Designing a minibinder against a Chelativorans sugar phosphorylase

The target is a sugar phosphorylase from Chelativorans, possibly a single domain of it: MKVRELVEKLKDLPQDAPIFVAEVDEAFAADIISVDLVENARTGMRKDNRPEAVELAEGNEKVIVIRW

The starting design is a minibinder of 82 residues: SMMRDKVLGYLAATIVMAGNAEDRTVRREMRGFLNEAFAEFNRLPASDEKGLRSLADILIDALKYYSRRLGVDYDEYVSPIQ

In silico complex, binder last:
């Protein structure tokens, strides 16, 4: 996927939704597999020096997930 | 905001560069960097232009650094953002 394509996908999604990045396969040089809007997510409690946690079910928050 | 859009562009360029990285050590480093960068991006309100500019500068420095480590052309990744 090219940079312009990713930017266009992100601009079509809710601009106030937080963005999370998930690695799908460590064994391969990863191309971007998907950019998805998840509408029933639940963001978790943040720990000091850790990234934000997210659950992709059983919530009512909108989040964007980039899988690569 | 215009600055928020630029930061999003630099984040996108960093993800694409990491995805094209054949060096697994560099890719792992870039993934860790991206997790922290997105956490900061999610925290910053769109009205915080100083915070967003600071993040953009950090992303630009990272893109230059990783382009040198990977032997790829920095300008090819950032030209769509300008």
């Amino acid at each position: 996927m090219k940079v312009r394509e990713l930017v266009e996908k992100l601009k079509d999604l809710p601009q106030d939704a937080p963005i999370f990045v998930a690695e799908v396969d460590e064994a391969f040089a990863a191309d971007i597999i998907s950019v998805d809007l998840v509408e029933n997510a639940r963001t978790g409690m943040r720990k000091d020096n850790r990234p934000e946690a997210v659950e992709l079910a059983e919530g009512n928050e909108k989040v964007i997930v980039i899988r690569w | 905001s215009m600055m928020r859009d630029k930061v999003l562009g630099y984040l996108a360029a960093t993800i694409v560069m990491a995805g094209n990285a054949e060096d697994r050590t560099v890719r792992r480093e870039m993934r860790g960097f991206l997790n922290e960068a997105f956490a900061e991006f999610n925290r910053l309100p769109a009205s915080d232009e100083k915070g967003l500019r600071s993040l953009a500068d950090i992303l630009i420095d990272a893109l230059k650094y990783y382009s040198r480590r990977l032997g790829v052309d920095y300008d090819e990744y950032v030209s769509p953002i300008q």

The target site combines a helix, a group of strands and their neighboring loops. Binder helix 1 lies against the target's helical Val3, Leu6 and Leu10. Binder helix 2 covers the target's strand residues Ile19, Val21 and Glu23, and both helices reach target Trp68.

All structures and binding changes here are computed, not measured. Each trial mutates the binder and is compared with the incumbent, the best design so far.

1. Arg27 to Lys changes a helix 2 residue that touches target Trp68 and hydrogen-bonds to the target backbone at Glu26 and Phe28. With this mutation, predicted binding holds steady. Lysine only grazes target Ala29 and Trp68, suggesting that those hydrogen bonds add little here. The starting design remains the incumbent.

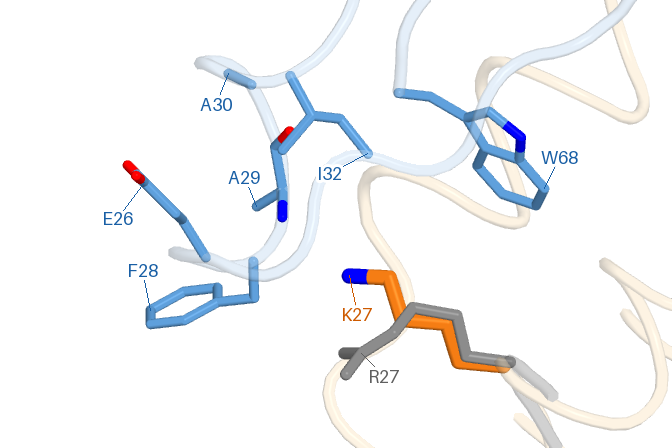
Arg27 to Lys, with the old side chain gray, the new one orange, and target residues including Glu26, Phe28 and Trp68 blue. Only one of the repeated predictions is pictured each time, with dashes for its possible hydrogen bonds; the text follows the consensus of the predictions, so the two can differ.

2. Ala18 to Tyr enlarges a helix 1 residue resting on target Trp68. Once it is made, the modelled interaction is undermined. The variant cannot be placed reliably, perhaps because a phenol ring does not fit where a methyl group sat.

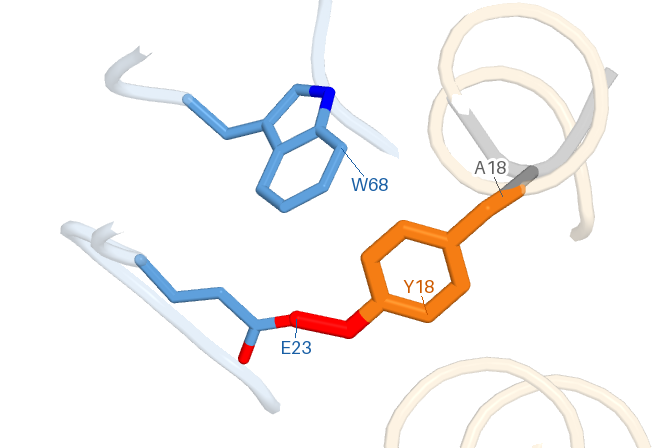
Ala18 to Tyr beside target Glu23 and Trp68.

3. Phe41 to Leu replaces a helix 2 ring lying against target Ile19. Applied to the incumbent, it is predicted to disfavor binding. No dependable bound arrangement emerges. Leucine is also hydrophobic, so the ring's reach or shape may matter.

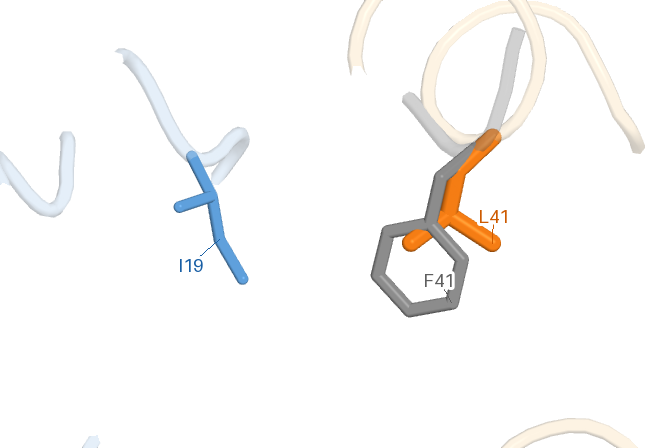
Phe41 to Leu, overlaid on the incumbent's pose, with target Ile19.

4. Arg24 to Ile and Phe38 to Gly both alter helix 2, where the arginine brushes target Glu26 and the phenylalanine covers target Ile19 and Val21. Their effect on predicted binding is a large reduction, and the binder's placement becomes uncertain. Glycine removes a nonpolar side chain and tends to destabilize helices, but neither mutation is tested alone.

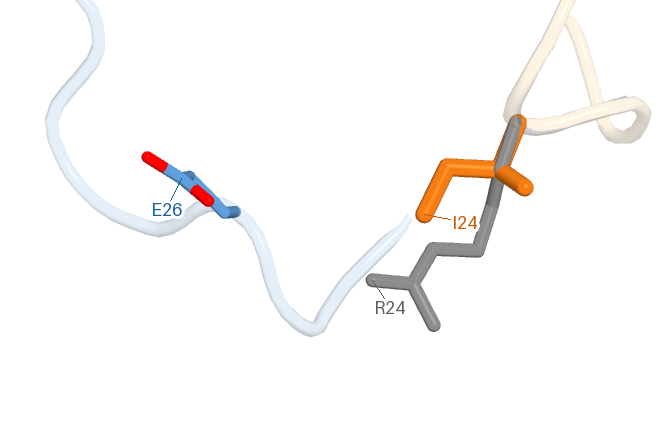
Arg24 to Ile, overlaid on the incumbent's pose, with target Glu26.

5. Gly19 to Asn in helix 1 comes with Tyr77 to Ile in helix 4. The glycine has only glancing contact with target Ala29, Ala30, Asp31 and Trp68, as does the tyrosine with target Val3. With this pair, predicted binding improves greatly, and the variant becomes the incumbent. Asn19 hydrogen-bonds to the backbone of target Asp31 and meets target Ile33 and Trp68, while Ile77 stays marginal. Elsewhere, binder Arg31 trades its salt bridge with target Glu23 for a hydrogen bond to the Trp68 backbone. The contacts point toward position 19, though the gain belongs to the pair.

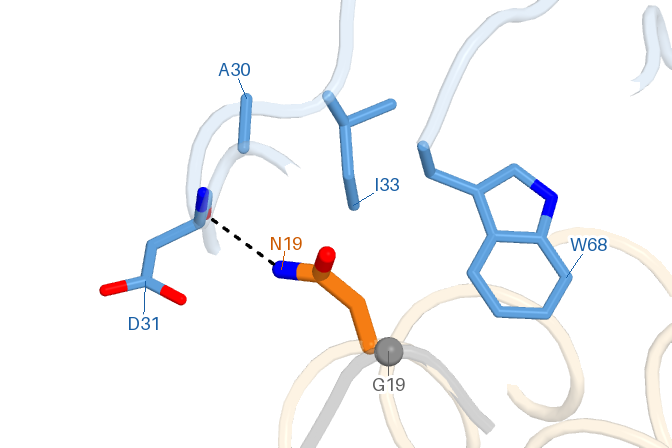
Gly19 to Asn among target Ala30, Asp31, Ile33 and Trp68.

6. Asp5 to Met replaces a helix 1 residue that forms a salt bridge with target Lys11. Once it is made, the modelled interaction is severely undermined. No reliable pose is found. Methionine cannot pair with lysine's positive charge, which plausibly explains the loss.

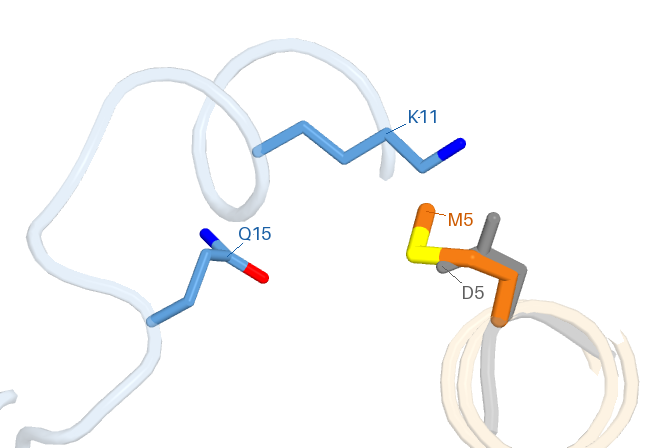
Asp5 to Met, overlaid on the incumbent's pose, with target Lys11 and Gln15.

7. Arg31 to Glu and Phe38 to Thr change helix 2, where the arginine engages target Trp68 and the phenylalanine covers target Ile19, Val21 and Ile66. Applied together, they are computed to be roughly binding-neutral, and the incumbent stays. Thr38 keeps only Val21, and Glu31 touches Trp68 but sits near the like charge of target Glu23. Binder Arg27 gains a salt bridge to Glu23, which may compensate, though the contacts do not fully explain this tolerance.

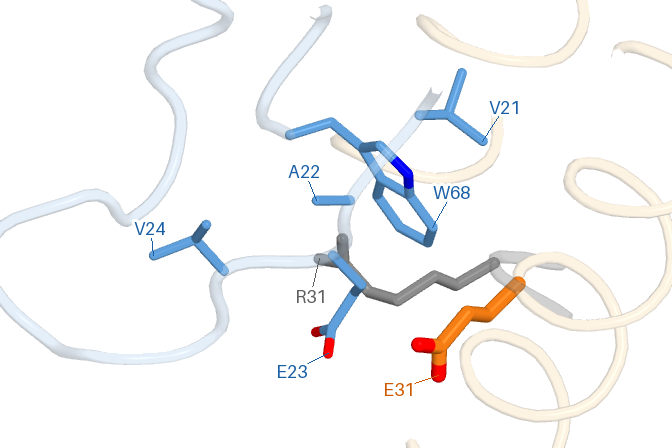
Arg31 to Glu near target Val21, Glu23 and Trp68.

8. Leu34 to Phe enlarges a helix 2 residue pressed against target Trp68. The effect on predicted binding is a large reduction. The complex has no well-defined arrangement, possibly because the rigid ring crowds the tryptophan.

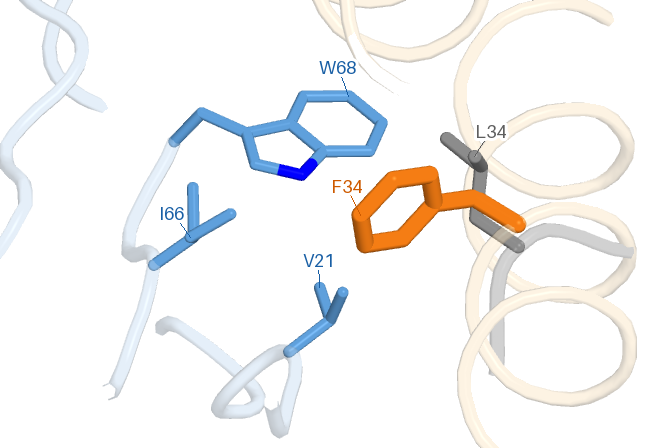
Leu34 to Phe, overlaid on the incumbent's pose, with target Val21, Ile66 and Trp68.

9. Ala18 to Thr returns to the methyl group facing target Trp68. With this mutation, predicted binding weakens sharply. Threonine still touches Trp68, but binder Ile15 and Asn19 both lose target Ile33 as the nearby packing shifts. Taken with the tyrosine variant, this suggests that position 18 has little spare room.

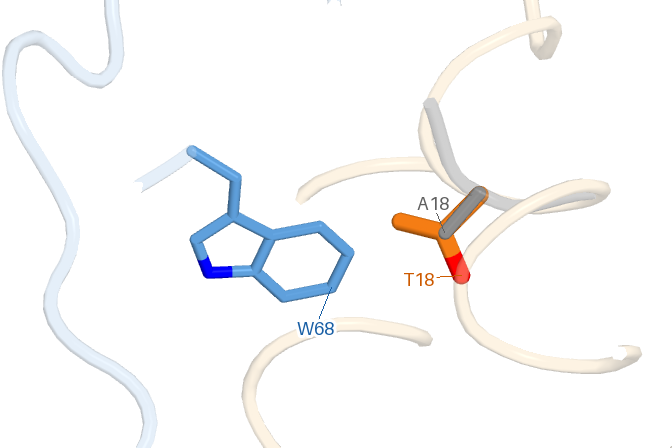
Ala18 to Thr beside target Trp68.

10. Phe38 to Leu is paired with Ser54 to Ala. The ring contacts target Ile19, Val21 and Ile66, while the helix 3 serine has no consistent target partner. Once both mutations are made, the modelled interaction is undermined. Leu38 loses Ile66, and Ala54 remains off the interface. Reduced packing is a tempting explanation, but threonine lost more in trial 7 without a net cost, so the accompanying mutations may matter.

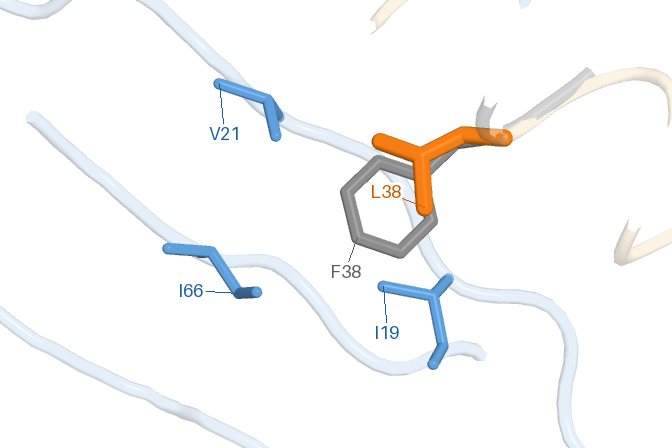
Phe38 to Leu with target Ile19, Val21 and Ile66.

11. Arg4 to Lys and Ile15 to Met both fall in binder helix 1. The arginine hydrogen-bonds to the backbone and side chain of target Gln15, and the isoleucine nestles among target Leu6, Ile33, Ile66 and Trp68. Applied to the incumbent, the pair is predicted to disfavor binding strongly. Lysine keeps only the backbone bond, and methionine loses Ile33. Either loss could contribute.

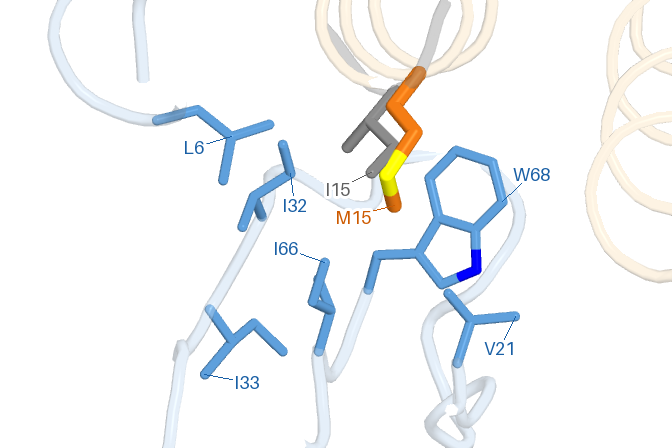
Ile15 to Met among target residues including Leu6, Ile33, Ile66 and Trp68.

12. Asn42 to Leu replaces a helix 2 amide that touches target Pro18 and Ile19 and hydrogen-bonds to the latter's backbone. The effect on computed binding is a large reduction, leaving no trustworthy pose. Leucine is similar in size but its side chain cannot hydrogen-bond, so the polar link is probably important.

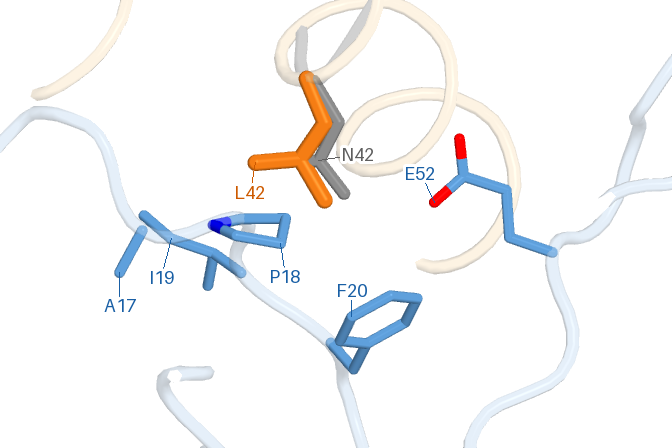
Asn42 to Leu, overlaid on the incumbent's pose, near target Pro18, Ile19 and Phe20.

13. Leu8 to Tyr and Arg27 to Tyr change residues that lean on target Leu10 and Trp68, respectively. With these mutations, predicted binding weakens greatly. The binder cannot be positioned with confidence. Either ring might crowd the interface, and this trial cannot separate them.

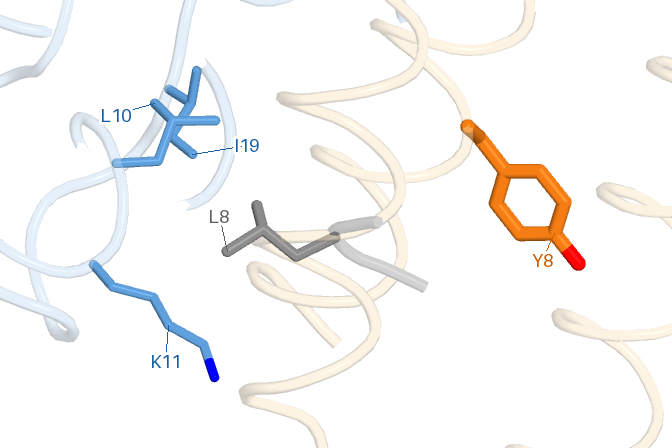
Leu8 to Tyr, overlaid on the incumbent's pose, with target Leu10, Lys11 and Ile19.

14. Leu8 to Arg changes only the helix 1 partner of target Leu10. Once it is made, the modelled interaction is severely undermined, and the pose is again uncertain. A positive charge probably suits neither this nonpolar contact nor the nearby target Lys11.

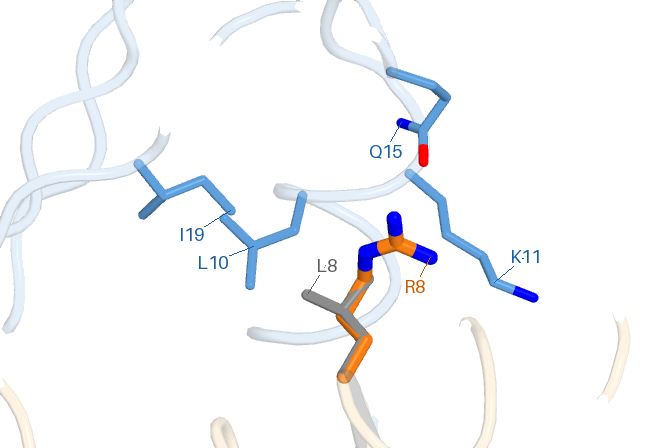
Leu8 to Arg, overlaid on the incumbent's pose, with target Leu10, Lys11, Gln15 and Ile19.

15. Leu8 to Tyr now accompanies Glu40 to Lys. The leucine meets target Leu10, while the helix 2 glutamate makes no lasting target contact. Applied to the incumbent, the pair strongly disfavors predicted binding and yields no settled pose. Every variant at position 8 fares poorly, which suggests a preference for leucine, although tyrosine is never tested alone.

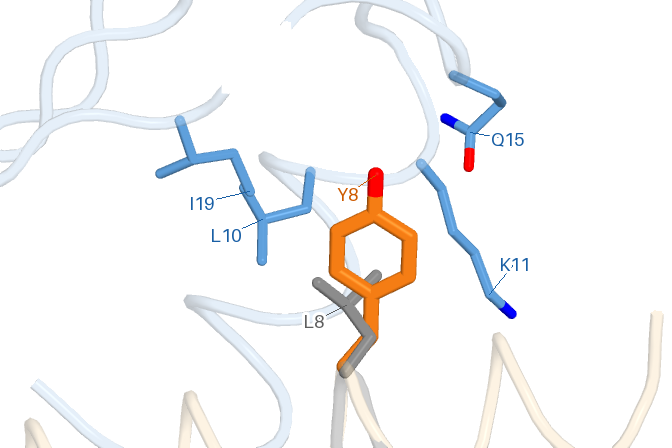
Leu8 to Tyr with target Leu10, Lys11, Gln15 and Ile19.

16. Ala39 to Val enlarges a helix 2 residue that just reaches target Glu52. The effect on predicted binding is a large reduction. Valine gains contact with target Pro51 and Glu52, but binder Ile15 loses target Ile33 and binder Phe38 loses target Ile66. The added bulk may shift the binder away from its hydrophobic partners.

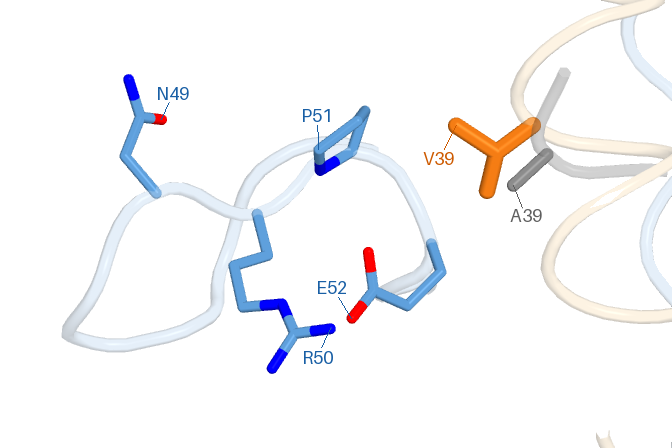
Ala39 to Val beside target Asn49, Arg50, Pro51 and Glu52.

17. Asn19 to Ala shortens the residue that hydrogen-bonds to the backbone of target Asp31 and touches target Ile33 and Trp68. With this mutation, predicted binding improves greatly, and the variant becomes the incumbent. The backbone of Ala19 bonds directly to the target backbone at Ala30 and Asp31, and the residue fits against target Asp31, Ile32 and Trp68. Binder Asn20 gains a hydrogen bond to Asp31, while binder Ile15 shifts from target Leu6 and Ile33 to Val21 and Ile32. Alanine may let the target loop approach more closely than asparagine does, while offering packing and helix stability that glycine lacks.

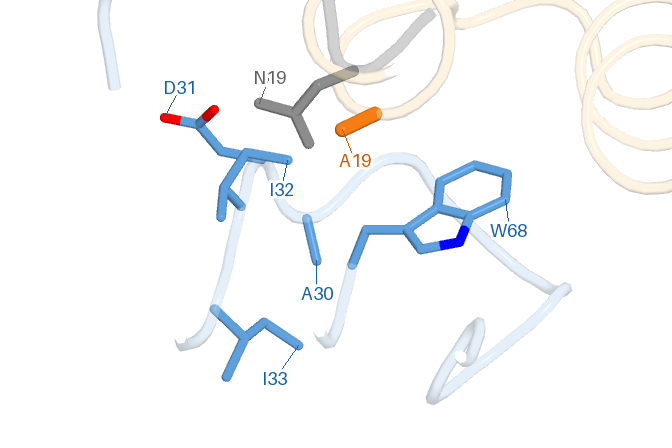
Asn19 to Ala among target Ala30, Asp31, Ile32, Ile33 and Trp68.

18. Ile77 to Leu changes the helix 4 residue that skims target Val3. Once it is made, the modelled interaction is essentially preserved, and the incumbent stays. Leucine is equally peripheral, which probably explains the tolerance. Binder Arg27 loses its salt bridge to target Glu23 at no evident cost.

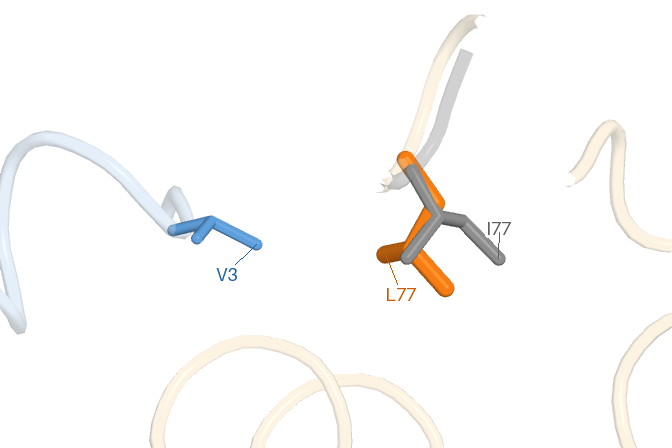
Ile77 to Leu beside target Val3.

The best design comes from trial 17 and differs from the start by Gly19 to Ala and Tyr77 to Ile. Its interface is confidently modelled, and its predicted binding is far better than the starting design's.

Its sequence is: SMMRDKVLGYLAATIVMAANAEDRTVRREMRGFLNEAFAEFNRLPASDEKGLRSLADILIDALKYYSRRLGVDYDEIVSPIQ

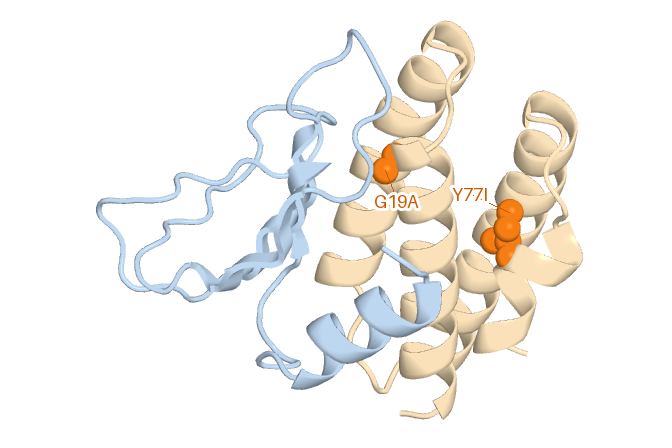
The final complex, with the target pale blue, the binder pale orange, and side chains that differ from the start as orange spheres.

The predictions favor a binder that fits closely around target Trp68 and the loop at Ala30 to Ile32. That means alanine at binder positions 18 and 19, with backbone hydrogen bonds from 19 to the loop, and leucine at 34. They also favor nonpolar coverage from binder Leu8 on target Leu10 and binder Phe41 on target Ile19. Binder Ile15 and Phe38 extend this surface, though both are changed only in paired mutations, and one such pair tolerates threonine at 38.

Among polar contacts, the predictions favor aspartate at binder position 5, facing target Lys11, and asparagine at 42, bonded to the backbone of target Ile19. Binder positions 27, 31 and 77 appear to allow some variation. The changes to avoid are added bulk at 18, 34 or 39, a positive charge or probably a large ring at 8, and nonpolar replacements at 5 or 42.